A helical leucine sits at the heart of this site, with a cluster of phenylalanines to one side and glutamates beside it in the sequence. It belongs to the target, a polymerase beta domain protein from the Patescibacteria group, and the binder is an antibody Fv.

Target sequence: MTKSDSLIKSLVAKITDYKPEKVIVFGSLVKGTWSKDSDIDLAIIKKTNQPFYRRAADVRKMLRSRIPLDVFVFTPKEYEEAKKTNELVAEIDRTGRIVYGSAS

Starting design: VH: QVQLQQPGAELVRPGASVKLSCKASGYTSDLDSVNWFKQRPDQGLEWIGRILYFKARKHYNQKFKDKAILTVDRSSSTAYMQLSSLTSEDSAVYYCTRMGLFGIPLVGLPYWGQGTSVTVSS VL: DVVMTQTPLSLPVSLGDQASISCRSSQTLLNKYGIIYLHWYLQKPGQSPKLLIYKASNRASGVPDRFSGSGSGTDFTLKISRVEAEDLGVYFCSQSKGTPITFGGGTKLEIK

Here is the predicted structure of the unmutated complex.
């Protein structure tokens, strides 16, 4: 198990209390270029009525990571639509690694 | 509700550079991207490039790769385009645009700045 | 580059007429998810373009139902059922499936 894999496992363990449907890691961690100075890039699928712009802050507070996090939180409907039309979300869906929850 | 604010006009001399701004009002996110267009009557609308706030990822139209530099400032919600080595061919109106997110069309360009008229004159 | 060919270049009308504008792309604008990346804009004098129709047939917010779009693949049409004075200006089709994003040459809708 790599050091980055242990870090991901720790973050996923903390986020289970958030009760996400799915957690996806993307960016440098998936590409094998991650270092101690890199961000951790997370996409989270979560059923919620909360407005999009407030969701990431709640996750950041819950995780309290020492490493900077780039967090996106989508509802299932938002993710399915955005992966078809948004450049970044399409890349996340194509290249990301599911680390919690079932595959599509 | 996103509004994009651009300065109305820039008068510049040949050979100089200009840095055009595009300030978003309201909330922005790393999913946002800003597209830039050039409009001249004889050539219509031309796409210059796109910059995504997420890690400032850029895509340029090859035609403009040596003319334009796209940047963003996340803290001020402002995108920039620097045009260099200006000639009369660069005299045009320049627009910044933004795509929609969630509850707004995810394709097409619903948000346009008012445009900056750049005049290159000796 | 995807070439967008728009006809006519000028469309003189009387108020109340039906207007029809054609747009053809050099490549299919339909992707593997069934999304059509063809959009229509209206630019009035002194203004920036305004999105009218996205994904070939969907009206943007606030756009009257006298505007309709149709087509798939490479051939697209914008129709205005009864032209009003506020509809005058230059109409553009545009594709956003590929880069560079490209526009048709425009159709000027004007009074006879």
């Amino acid at each position: 198990m790599t050091k980055s894999d242990s870090l991901i496992k720790s973050l996923v363990a903390k986020i289970t209390d958030y009760k996400p449907e799915k957690v996806i890691v993307f960016g440098s961690l998936v590409k094998g270029t991650w270092s101690k100075d890199s961000d951790i890039d997370l996409a989270i699928i979560k059923k919620t009525n909360q407005p999009f712009y407030r969701r990431a802050a709640d996750v950041r507070k819950m995780l309290r990571s020492r490493i900077p996090l780039d967090v996106f939180v989508f509802t299932p409907k938002e993710y399915e639509e955005a992966k078809k039309t948004n450049e970044l979300v399409a890349e996340i869906d194509r290249t990301g690694r599911i680390v919690y929850g079932s595959a599509s | 509700q996103v509004q994009l604010q651009q300065p109305g006009a820039e008068l510049v001399r040949p050979g100089a550079s200009v840095k055009l701004s595009c300030k978003a009002s309201g909330y922005t996110s790393d999913l946002d991207s800003v597209n830039w267009f050039k409009q001249r009557p004889d050539q219509g609308l031309e796409w210059i490039g796109r910059i995504l706030y997420f890690k400032a990822r850029k895509h340029y139209n090859q035609k403009f790769k040596d003319k334009a530099i796209l940047t963003v400032d996340r803290s001020s919600s402002t995108a920039y385009m620097q045009l260099s080595s200006l000639t009369s061919e660069d005299s045009a109106v320049y627009y910044c645009t933004r795509m929609g997110l969630f509850g707004i069309p995810l394709v097409g360009l619903p948000y346009w700045g008012q445009g900056t008229s750049v005049t290159v004159s000796s | 580059d995807v070439v967008m060919t728009q006809t006519p270049l000028s469309l003189p009308v009387s108020l109340g007429d039906q207007a029809s504008i054609s747009c053809r792309s050099s490549q299919t604008l339909l992707n593997k998810y069934g999304i059509i990346y063809l959009h229509w804009y209206l630019q009035k004098p002194g203004q920036s373009p305004k999105l009218l129709i996205y994904k070939a047939s969907n009206r943007a917010s606030g756009v009257p139902d006298r505007f309709s779009g149709s087509g798939s693949g490479t051939d697209f049409t914008l129709k205005i059922s009864r032209v009003e004075a506020e509809d005058l200006g230059v109409y553009f089709c545009s594709q956003s499936k590929g880069t560079p994003i490209t526009f048709g040459g425009g159709t000027k809708l004007e009074i006879k």

Every structure here, and every gain, loss or tie, is a computational estimate and has not been measured. Binder residues carry HC or LC for the heavy or light chain, numbered sequentially along each; residues without a prefix are the target's.

That leucine is L88. At the start, HC L31 and HC F54 lie against it and the neighbouring phenylalanines, HC K55, HC R50 and HC R57 pair with D41, E87 and E91 respectively, and CDR-L1 rests on K84. Each mutant is built on the best design so far and compared with it.

The first mutant combines HC R57S in CDR-H2 with HC L106D in CDR-H3. With both present, the binder's hold is predicted to loosen sharply. The complex has no reliable pose, so we can only reason from the old contacts. Serine gives up the salt bridge to E91, while aspartate puts a negative charge where leucine lay against E81 and T85. Either could be responsible.

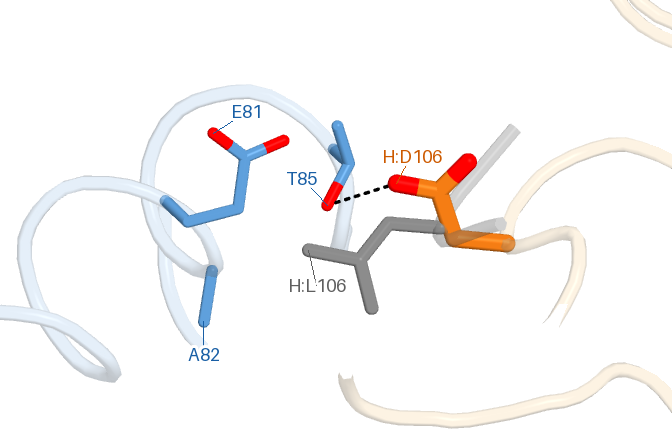
HC L106D beside target E81, A82 and T85, with the old side chain gray, the new one orange and target residues blue. Only one of the repeated predictions is pictured each time, with dashes for its possible hydrogen bonds; the text goes by what most predictions agree on, which may be fewer bonds.

Introducing HC S29R in CDR-H1 and LC Y33G in CDR-L1 decreases predicted affinity. The serine only grazed F52, whereas the arginine settles against target Y53, and HC R50 now packs against E87. Glycine, however, all but loses the contact that the tyrosine made with K84. That loss may outweigh the gains, though the two replacements cannot be separated.

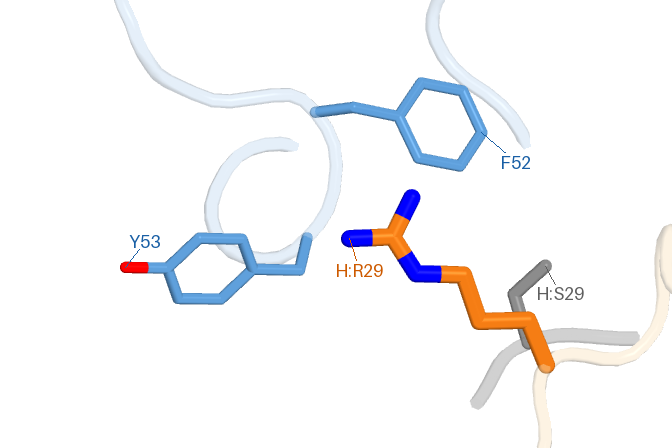
HC S29R with target F52 and Y53.

Per the model, HC F102L in CDR-H3 probably leaves affinity about where it is. Leucine keeps the contacts with F52 and F74 but no longer reaches E78 or A82. I infer that covering the aromatic pair is what matters here, and that an aliphatic side chain can do it. The starting design stays in place.

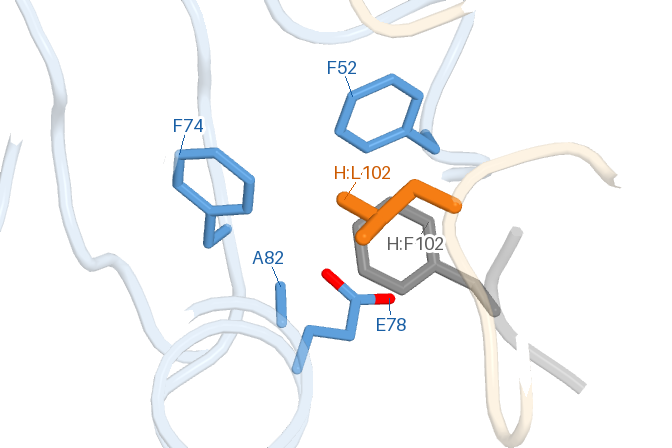
HC F102L among target F52, F74, E78 and A82.

When HC F54R in CDR-H2 and LC I35T in CDR-L1 are both present, the hold is expected to weaken greatly. No dependable pose emerges. The phenylalanine lay among F26, F72 and L88, with D41 and D70 at the rim. Arginine might suit those acids, but it is a poor match for the hydrophobic part. Threonine also offers K84 less nonpolar surface than isoleucine did, so the blame is unresolved.

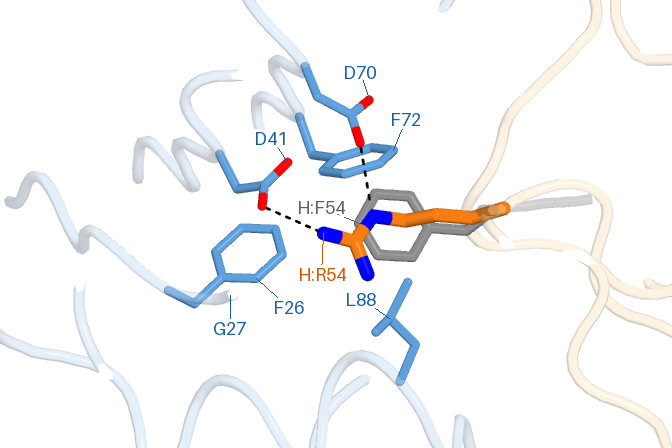
HC F54R with target F26, D41, D70, F72 and L88.

Putting HC L31K in CDR-H1 together with LC Y33W cuts predicted affinity steeply. Again the binder cannot be placed with confidence. The leucine was nestled against F52, F72, F74 and L88, where a lysine would probably have to bury an unpaired charge. That is the likelier culprit, although the bulkier tryptophan beside K84 may contribute.

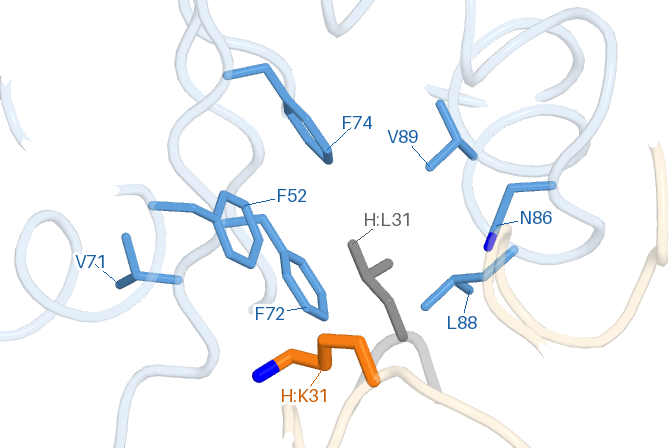
HC L31K, laid onto the earlier design's pose, with target F52, F72, F74 and L88.

According to the model, HC R57D alone probably lowers affinity by a wide margin. The pose is uncertain, but this time a single replacement is responsible. Arginine paired with E91 while tolerating the like charge of K31 nearby. Aspartate could in principle favour K31, yet it removes the bridge and confronts E91 with another acid. E91 appears to be the partner that counts, which also fits the earlier serine.

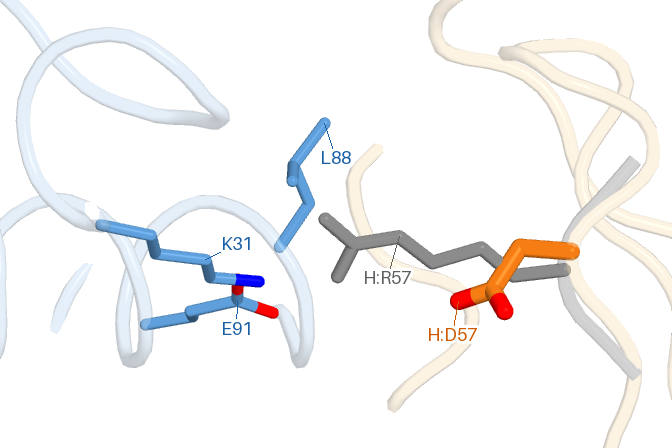
HC R57D, laid onto the earlier design's pose, with target K31, L88 and E91.

Provided HC S29V and HC L31I are both present in CDR-H1, the predicted hold stays about the same. Valine makes fuller contact with F52 than serine did, while isoleucine keeps F52, F72 and F74 but lets go of L88. The effects may cancel, or both may be small. Neither replacement is kept.

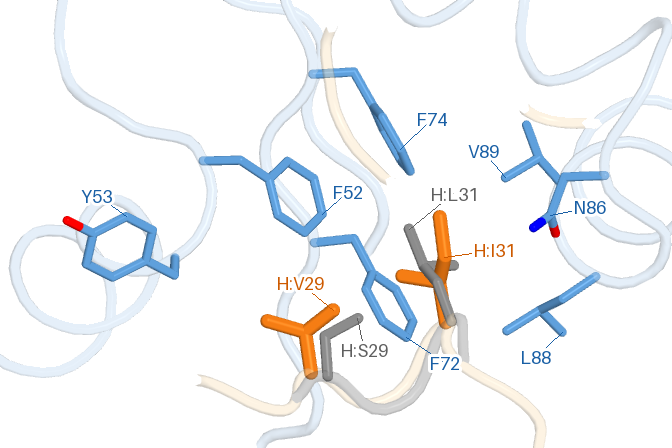
HC L31I and HC S29V with target F52, Y53, F72, F74 and L88.

Introducing HC Y27G in CDR-H1 along with HC R57E greatly decreases computed affinity. There is no trustworthy pose to inspect. Glycine removes the ring that rested on target Y53, and glutamate again sets an acid opposite E91. Since the aspartate at HC 57 was so damaging alone, this mutant says little about the tyrosine.

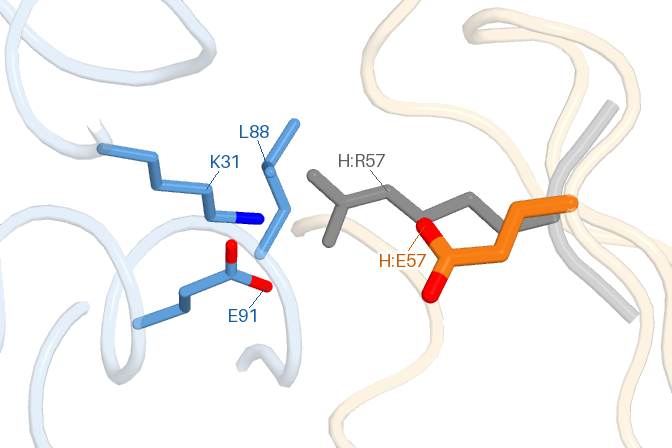
HC R57E, laid onto the earlier design's pose, with target K31, L88 and E91.

Per the model, HC D30L in CDR-H1 with HC L52Y in CDR-H2 probably boosts affinity. The aspartate touched F72 but sat close to the like charge of D70; leucine packs against both without that repulsion. Tyrosine keeps the old leucine's contact with L88 and also lies along E87, hydrogen bonding to it. HC K55 gains a salt bridge to D39, while HC L31 slips off F52. Both replacements make chemical sense, and they go forward together as the best design so far.

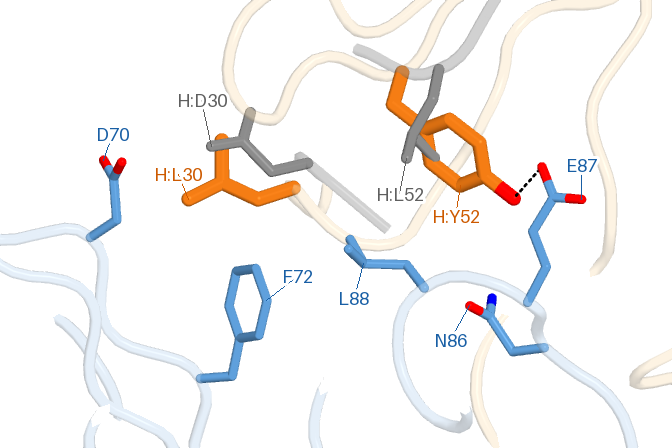
HC D30L and HC L52Y with target D70, F72, E87 and L88.

With HC T28I added to CDR-H1, the hold is expected to remain much as it is. Neither threonine nor isoleucine makes lasting contact with the target, so the extra hydrophobic surface presumably has nothing to cover. The threonine stays.

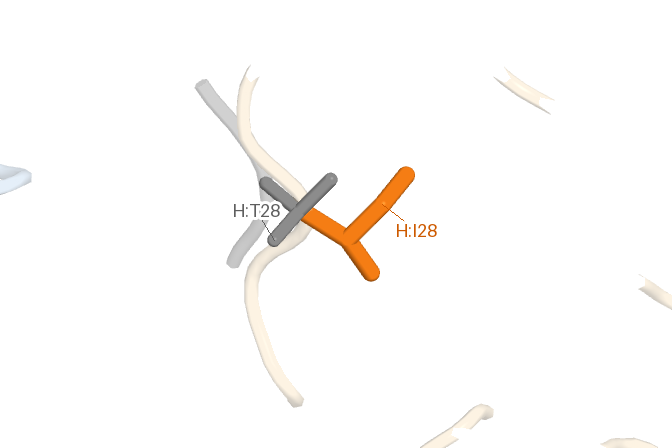
HC T28I, with no target residue close enough to be drawn.

Introducing LC Y37F into CDR-L1 increases predicted affinity. The tyrosine hydrogen bonded to the backbone of K84; without its hydroxyl, the ring packs against T85 instead. Elsewhere, HC L31 loses a contact with V89. A hydrogen bond has to repay the cost of stripping water from its partners, and here nonpolar packing seems the better bargain. This replacement joins the best design so far.

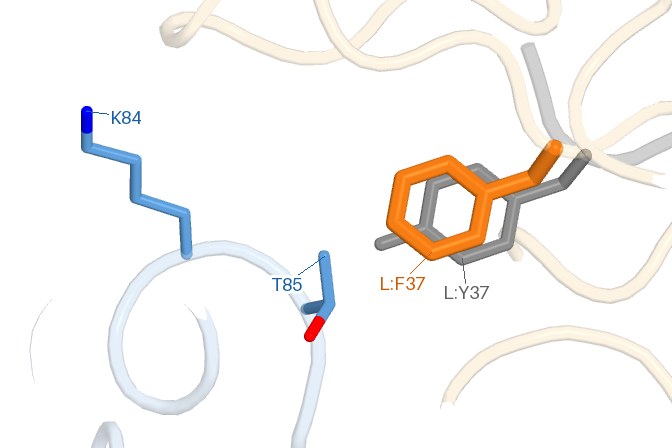
LC Y37F beside target K84 and T85.

In the model, HC L30K with LC Y33R probably lowers affinity a great deal. Yet the lysine forms salt bridges with D39 and D70 while keeping the leucine's packing on D70 and F72, and the arginine still lies against K84. The contacts alone do not explain the drop. Arginine may be repelled by K84, or lysine may compete with HC K55 for the same acids.

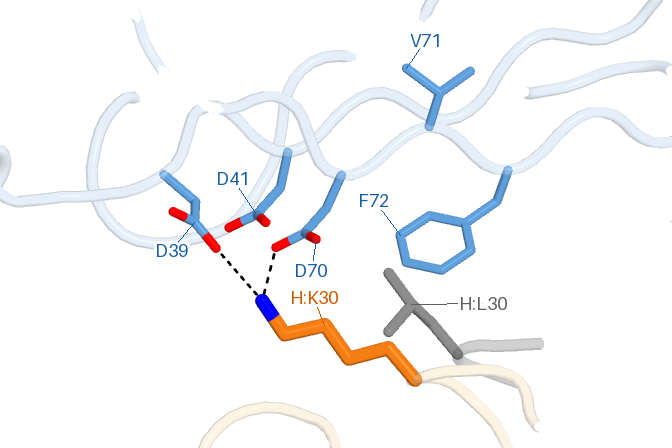
HC L30K with target D39, D41, D70 and F72.

Provided HC Y53P in CDR-H2 and HC L106P in CDR-H3 are both present, the hold is predicted to tighten. Neither residue at HC 53 makes steady contact with the target. The leucine at HC 106 by now only brushes A82 and T85, whereas proline packs against T85. New backbone hydrogen bonds run from HC F102 to N86 and from HC G103 to T85. In exchange, HC L30 loses its contact with D70, HC F102 with A82, and HC V107 with T85. The prolines may stiffen their loops in a favourable shape, though neither can be credited alone. Both are carried forward.

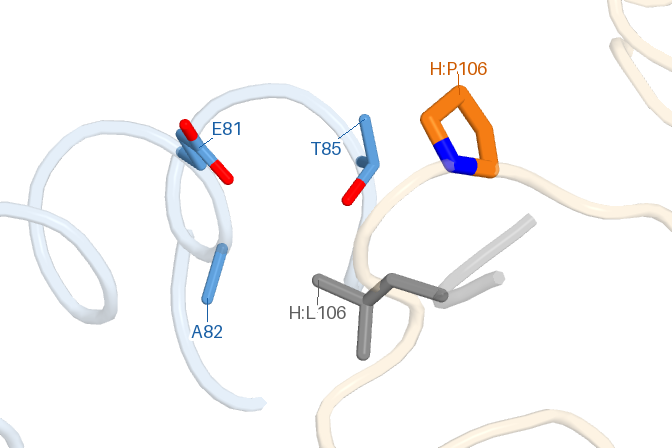
HC L106P beside target E81, A82 and T85.

Introducing HC T28F with HC Y52N sharply decreases predicted affinity. The threonine just grazed F52, and phenylalanine finds no steady partner. Asparagine loses the tyrosine's hydrogen bond to E87 and its packing on E87 and L88, presumably because it is too short. CDR-H3 also gives up its backbone bonds to T85 and N86, and HC I104 leaves E78, although HC L31 regains F52 and HC V107 regains T85. I suspect the asparagine, since HC 28 has had so little contact.

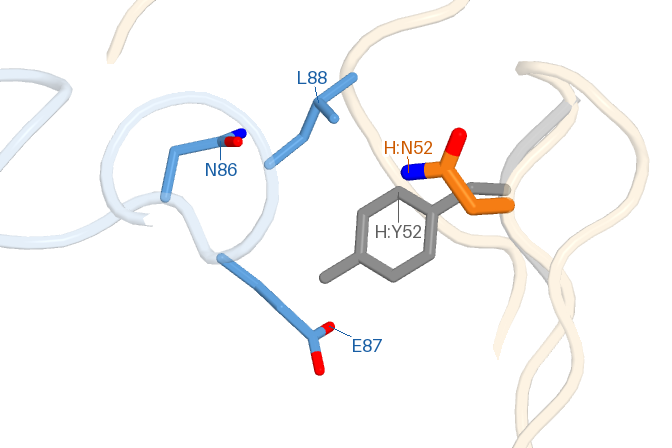
HC Y52N with target N86, E87 and L88.

Per the model, HC Y52I with LC Y33P probably lowers affinity substantially. Isoleucine still touches E87, but it cannot hydrogen bond to it and does not reach L88. Proline keeps a contact with K84, though it may distort CDR-L1. HC V107 regains T85, HC Y27 loses F52, and the CDR-H3 backbone bonds to T85 and N86 vanish again. Their loss in both mutants that remove HC Y52 hints that this tyrosine helps seat the whole interface.

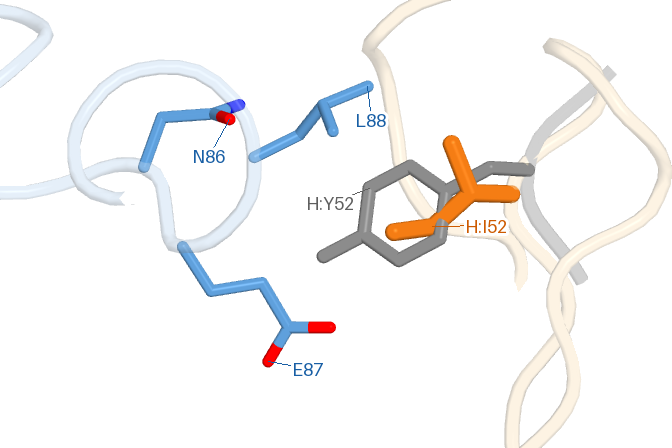
HC Y52I with target N86, E87 and L88.

The best design overall carries HC D30L, HC L52Y, HC Y53P, HC L106P and LC Y37F. It is predicted to bind far better than the start, with a confidently modelled interface.

Final design: VH: QVQLQQPGAELVRPGASVKLSCKASGYTSLLDSVNWFKQRPDQGLEWIGRIYPFKARKHYNQKFKDKAILTVDRSSSTAYMQLSSLTSEDSAVYYCTRMGLFGIPPVGLPYWGQGTSVTVSS VL: DVVMTQTPLSLPVSLGDQASISCRSSQTLLNKYGIIFLHWYLQKPGQSPKLLIYKASNRASGVPDRFSGSGSGTDFTLKISRVEAEDLGVYFCSQSKGTPITFGGGTKLEIK

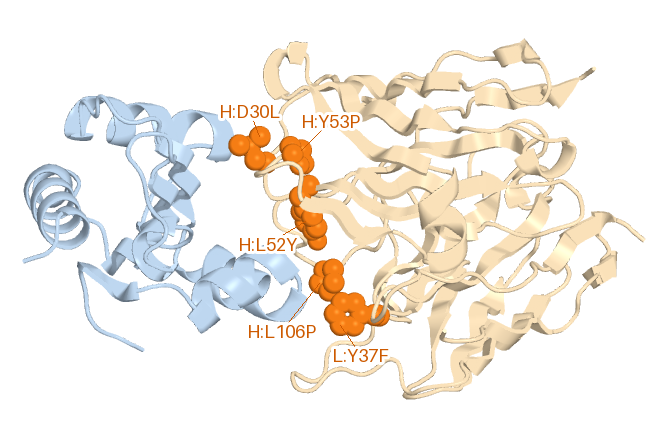
The whole final complex, with the target pale blue, the binder pale orange and the side chains that differ from the start as orange spheres.

For this target, the predictions favour hydrophobic cover over F26, F52, F72, F74 and L88, supplied chiefly by leucines at HC 30 and HC 31 and phenylalanines at HC 54 and HC 102. Leucine also served at HC 102 when tried on the starting design. Around that core, they favour positive partners for the acids: HC R57 for E91, HC R50 for E87, and HC K55 for D39, D41 and D70. A tyrosine at HC 52 suits the junction, touching L88 while hydrogen bonding to E87. Along K84 to N86, the preferred arrangement is nonpolar packing on T85 from LC F37 and HC P106, with backbone hydrogen bonds from CDR-H3.

The clearest thing to avoid is an acid at HC 57. Evidence from paired replacements also argues, less firmly, against positive charges at HC 30, HC 31 and HC 54, against shrinking HC Y52, and against replacing LC Y33 over K84. Extra bulk at HC 28 brings no predicted benefit, and a new salt bridge does not by itself ensure a tighter modelled complex.